# Nanobody interface with biotin carboxyl carrier protein

Target, the biotin carboxyl carrier protein of bacterial acetyl-CoA carboxylase: MDLSEIKKLADLMSEMALTEIELEEGGKRIRLRKEALFPSRERDSVAPAPMHLEREPIAETDSKGETGRYTVIRSPIVGTFYKAASPDADPYVEIGDTVKKGQILCIVEAMKLMNEIESDVDGKVVEICVEDGTAVEYGKPLFRIEPL

Starting nanobody (VHH): QVQLQESGGGLVQPGGSLRLSCAASGFTISNYNMGWFRQAPGKEREFVAASDPDLGVTNYADSVKGRFTISTDNAKNTVYLQMNSLNSGDTAVYYCAALGLGAGISGRPRRYDYWGQGTQVTVSS

The site spans target loops and strands, with an acidic patch at Asp90, Glu94 and Asp97 and a positive charge at Lys100. The binder's CDR3 lies along the acidic patch, Thr98 and Gln103, while its CDR2 faces Thr98, Lys100, Asp122 and Leu148. Numbering is sequential along each chain and follows no antibody scheme. All structures and outcomes here are computed predictions, untested by experiment.

## CDR3 from Gln103 to Asp90 of the target

Trial 1 makes G104N, at a binder glycine whose backbone hydrogen-bonds to target Gln103. It comes out behind the starting design in the prediction and is dropped. The variant cannot be placed reliably on the target, so a lack of room for a side chain is only a possible explanation.

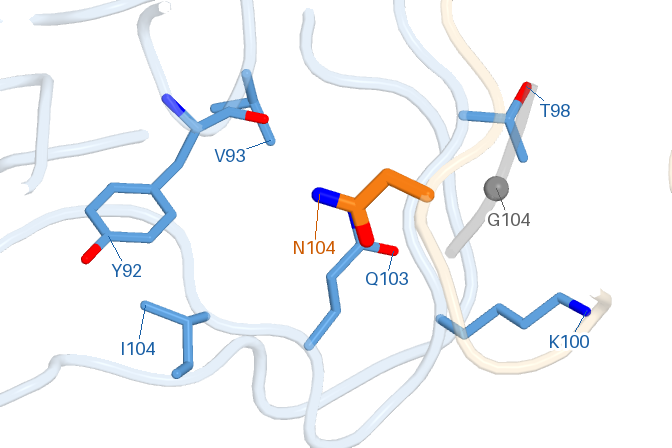
G104N overlaid on the earlier pose, with the old residue gray, the new side chain orange and target residues, including Thr98, Lys100 and Gln103, blue. Dashes in these pictures mark polar contacts in a single prediction; some don't hold up in repeat predictions, and the text doesn't count them.

Trial 2 makes G107I, where the glycine only grazes target Asp97. The mutation is predicted to strengthen binding and is carried forward. Ile107 rests against target Gly96 and forms a backbone hydrogen bond to Asp97. A glycine in a target strand leaves backbone exposed, which a branched nonpolar side chain probably covers well.

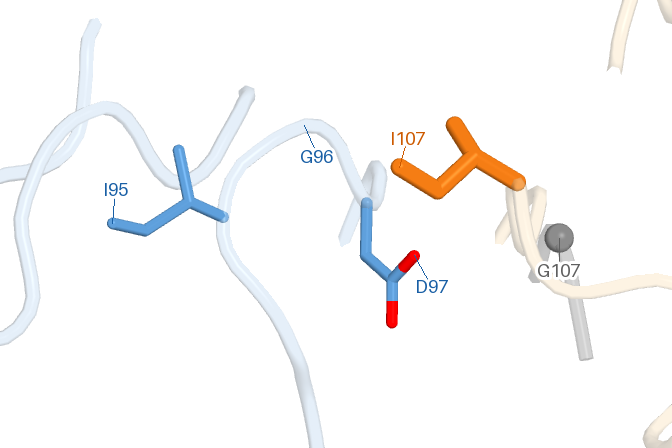
G107I beside target Ile95, Gly96 and Asp97.

Trial 3, R111M, replaces an arginine that hydrogen-bonds to the backbone of target Pro91 and Tyr92. The variant is superior by the score and becomes the best design so far. Met111 gives up those bonds and lies against target Asp90. The contacts do not readily explain the gain, though it may help to have less positive charge near binder Arg108 and Arg110.

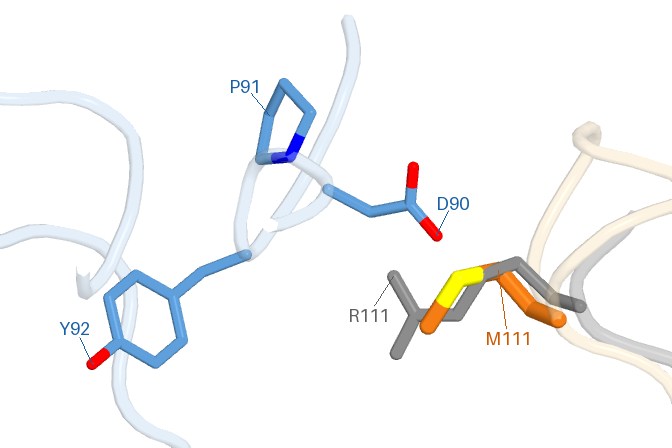
R111M with target Asp90, Pro91 and Tyr92.

## The middle of CDR3 and the target's Asp97 strand

Trial 4 makes S106R, at a serine in marginal contact with target Asp97. It comes out far behind in the prediction and is dropped. Arg106 forms a salt bridge with Asp97 and a hydrogen bond to the target's Tyr92 backbone, and binder Ile105 gains packing on target Thr98. However, binder Arg108 loses its bonds to the Pro91 and Tyr92 backbone, and binder Gly104 loses its bond to Gln103. The new arginine appears to compete with its neighbours, costing more than it adds.

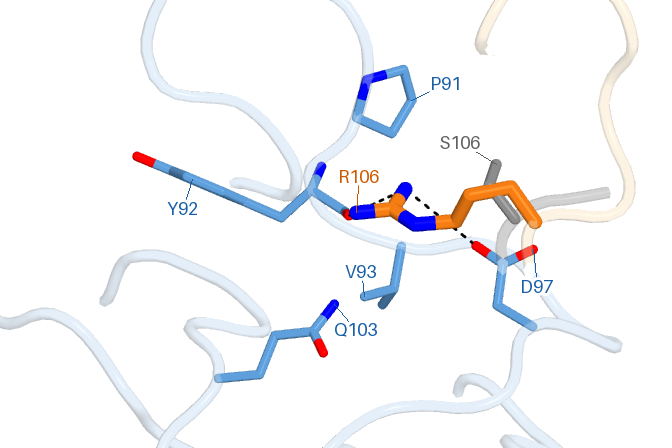
S106R among target Pro91, Tyr92, Asp97 and Gln103.

Trial 5 is R108Y. This arginine hydrogen-bonds to the backbone of target Pro91 and Tyr92, lies against Val93 and Glu94, and pairs with Asp97. The mutation is expected to reduce affinity sharply and is not kept. No dependable bound arrangement emerges, plausibly because tyrosine supplies neither the charge nor the multiple hydrogen-bond donors that suit this acidic patch.

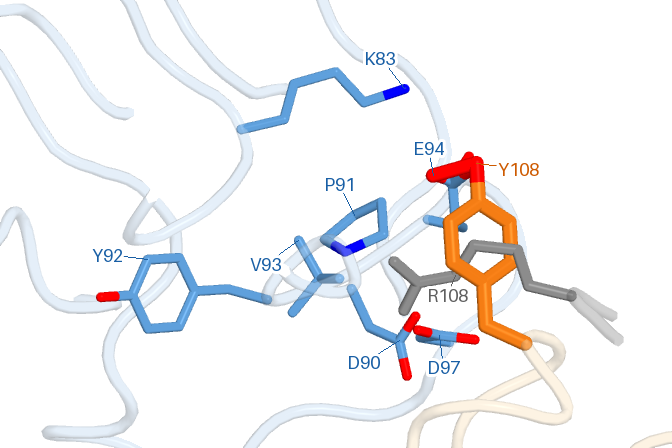
R108Y with target Pro91, Tyr92, Val93, Glu94 and Asp97.

Trial 6 makes I105L, at a residue joined to target Thr98 by a hydrogen bond between the two backbones. The variant is far inferior by the score, so isoleucine stays. Leu105 keeps the bond and also packs against Thr98, which leaves the loss unexplained by contacts. Perhaps the β-branched isoleucine better supports an extended backbone.

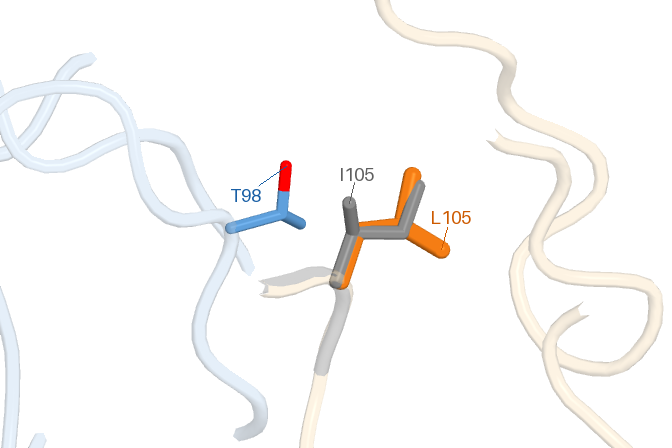
I105L next to target Thr98.

Trial 7, A103S, changes an alanine that just brushes target Lys100 and Gln103. It comes out about level with the best design so far and is not adopted. Serine makes the same faint contacts, suggesting that its hydroxyl finds no useful partner.

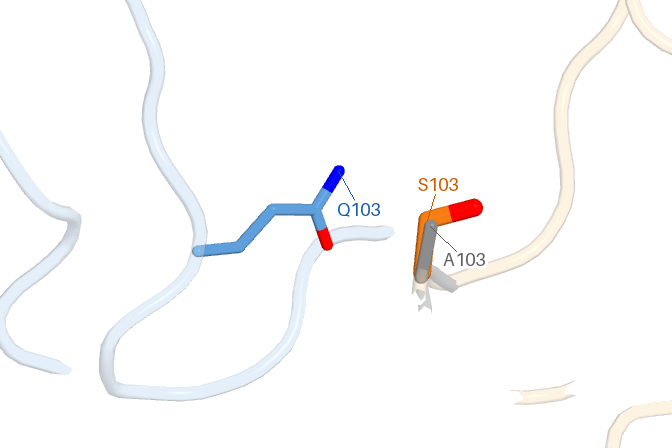
A103S near target Gln103.

Trial 8 repeats G104N, now in the design carrying G107I+R111M, where the glycine backbone still bonds to target Gln103. It is predicted to weaken binding greatly and is dropped. The binder's placement is again uncertain. Losses in two backgrounds suggest that this position needs the small size or backbone freedom of glycine.

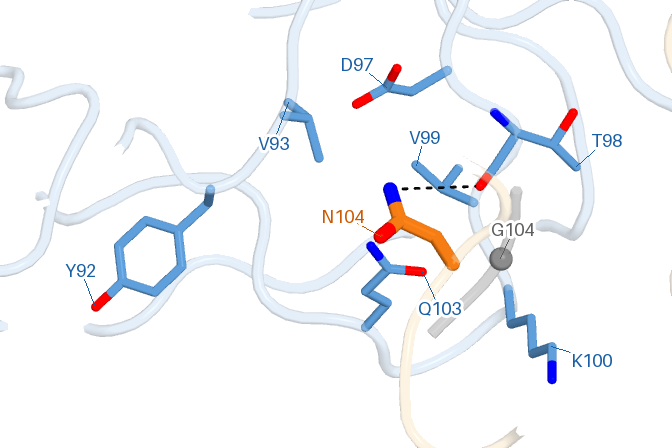
G104N surrounded by target Tyr92, Val93, Thr98, Lys100 and Gln103.

Trial 9 is the reversion I107G, removing the isoleucine that covers target Gly96 and bonds through its backbone to Asp97. It falls far behind in the prediction, and Ile107 stays. Glycine retains only a slight touch on Asp97, supporting the idea that those two contacts account for the earlier gain.

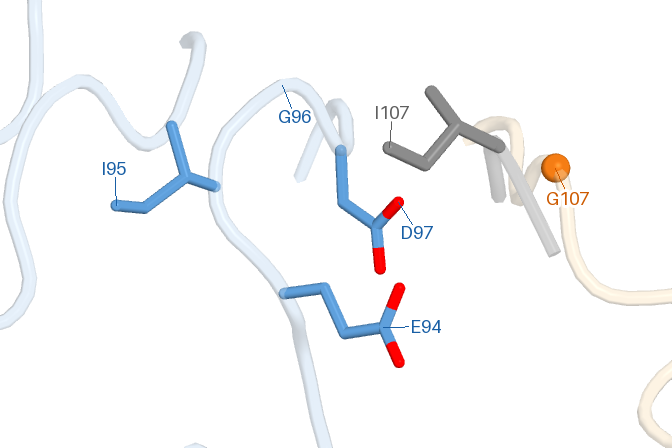
I107G beside target Glu94, Ile95, Gly96 and Asp97.

Trial 10 makes S106Y, at the serine that hardly reaches target Asp97. The variant is much inferior by the score and is discarded. It yields no trustworthy model of the complex. Together with the arginine result, this suggests that the loop cannot accommodate bulk here.

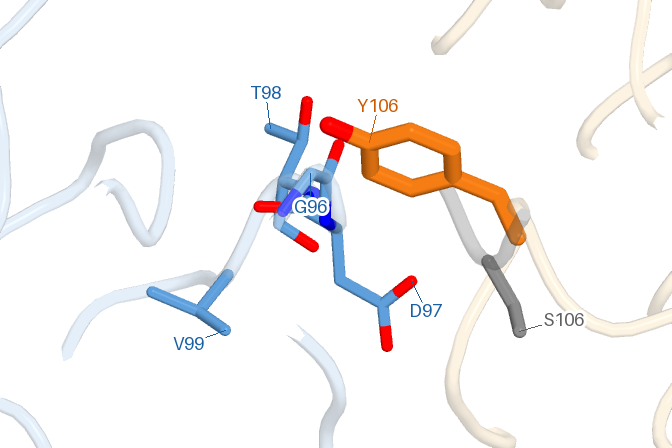
S106Y overlaid on the earlier pose, with target Gly96, Asp97, Thr98 and Val99.

Trial 11 combines A103S+S106T, at residues that lightly touch target Lys100 and Gln103, and Asp97, respectively. The pair is expected to reduce affinity and is not kept. Ser103 remains peripheral, while Thr106 gains a hydrogen bond to Asp97. Since A103S alone is about neutral, threonine is the likelier cause: even one extra methyl group may disturb the loop enough to outweigh a new bond.

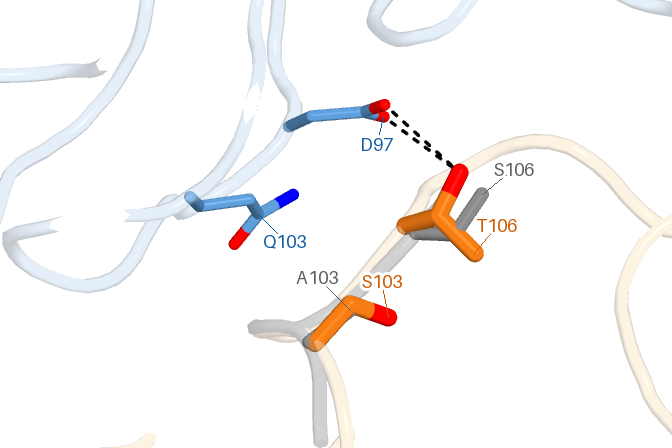
A103S+S106T with target Asp97 and Gln103.

## CDR2 around target Lys100

Trial 12 makes D54E+T58P. Binder Asp54 forms a salt bridge with target Lys100, whereas Thr58 has no consistent contact with the target. The pair comes out ahead in the prediction, and both mutations are carried forward. Glu54 keeps the salt bridge and also packs against Lys100, while Pro58 makes no lasting contact. Elsewhere, binder Ile105 gains packing on target Thr98, and binder Leu101 loses its backbone bond to Lys100. The longer acid may fit the lysine better, or proline may stiffen CDR2, but neither mutation is tested alone.

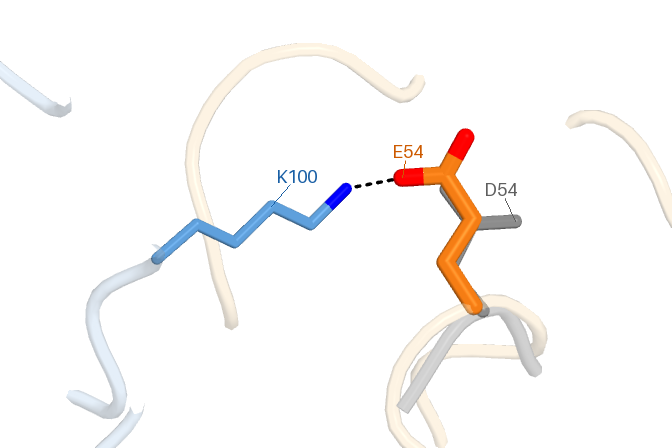
D54E with target Lys100.

Trial 13, D52W, replaces the binder's other salt-bridge partner for target Lys100. It is predicted to weaken binding substantially, so Asp52 stays. The variant has no well-defined position on the target. Loss of the charge, the bulk of the indole ring, or both could be responsible.

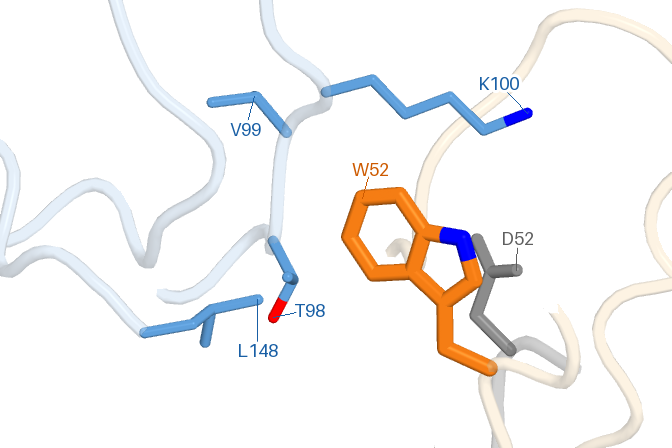
D52W near target Thr98, Val99, Lys100 and Leu148.

## CDR3 along target Gly96 to Gln103

Trial 14 makes G104S+I105W. The glycine backbone bonds to target Gln103, and the isoleucine meets target Thr98 through both packing and a backbone hydrogen bond. The variant is far inferior by the score and is dropped. Its contacts cannot be modelled with confidence. Either mutation could be at fault, since both enlarge residues at positions already sensitive to change.

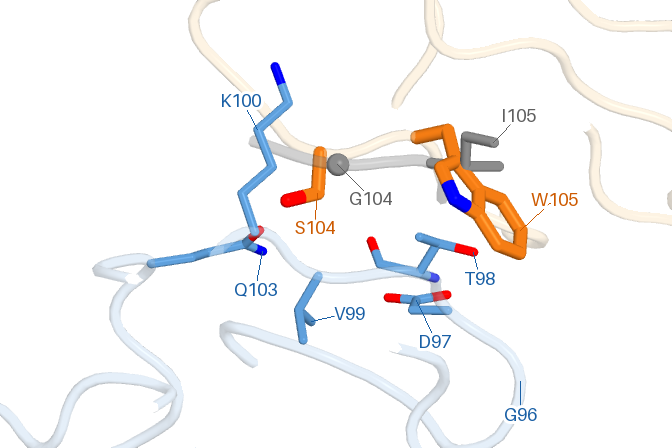
G104S+I105W overlaid on the earlier pose, with target Asp97, Thr98, Lys100 and Gln103.

Trial 15, I107V, shortens the residue that sits on target Gly96 and makes a backbone bond to Asp97. Predicted binding is essentially unchanged, and isoleucine is retained. Val107 preserves both contacts and also packs against Asp97, so a smaller branched side chain seems sufficient.

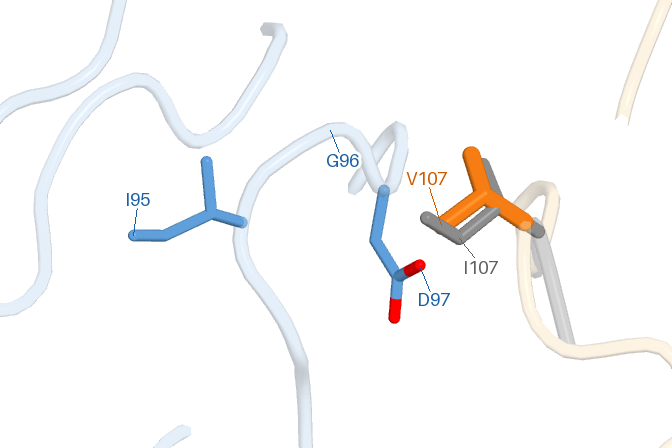
I107V beside target Ile95, Gly96 and Asp97.

## The whole interface

The best design overall comes from trial 12 and carries D54E+T58P+G107I+R111M. It comes out far ahead of the start in the prediction, with moderate confidence in the modelled interface.

Final sequence: QVQLQESGGGLVQPGGSLRLSCAASGFTISNYNMGWFRQAPGKEREFVAASDPELGVPNYADSVKGRFTISTDNAKNTVYLQMNSLNSGDTAVYYCAALGLGAGISIRPRMYDYWGQGTQVTVSS

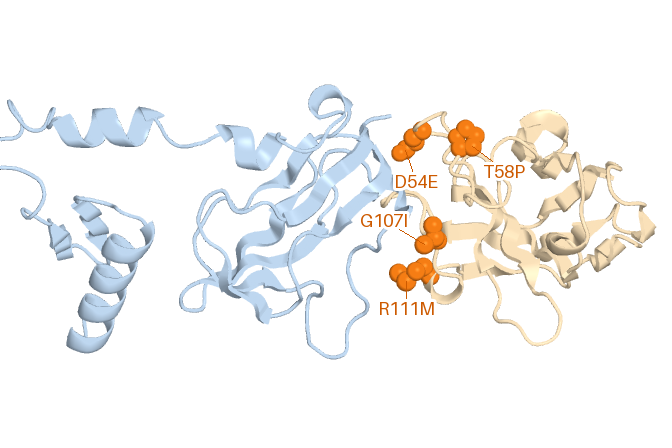
The final complex, with the target pale blue, the binder pale orange and side chains that differ from the start as orange spheres.

In CDR3, the predictions favor a loop that hydrogen-bonds to target Asp97, Thr98 and Gln103 through its own backbone. That means Gly104, Ile105, a small Ser106, and isoleucine or valine at 107 to cover target Gly96. Binder Arg108 supplies positive charge for target Glu94 and Asp97. At target Asp90, binder Arg110, which is never varied, forms a salt bridge, while methionine is preferred to arginine at 111. Position 103 accepts alanine or serine.

In CDR2, they favor two acids around target Lys100: Asp52 and Glu54, the latter tested only together with Pro58. Binder Leu55 and Val57 provide nonpolar packing on target Leu148, and binder Asn59 hydrogen-bonds to target Gly96 and Thr98, though no trial probes these three.

The predictions argue against replacing Gly104, enlarging Ser106, returning 107 to glycine, swapping Ile105 even for leucine, or trading the charged Asp52 or Arg108 for an aromatic residue. An added salt bridge or hydrogen bond appears to be worth little if it disturbs the contacts already in place.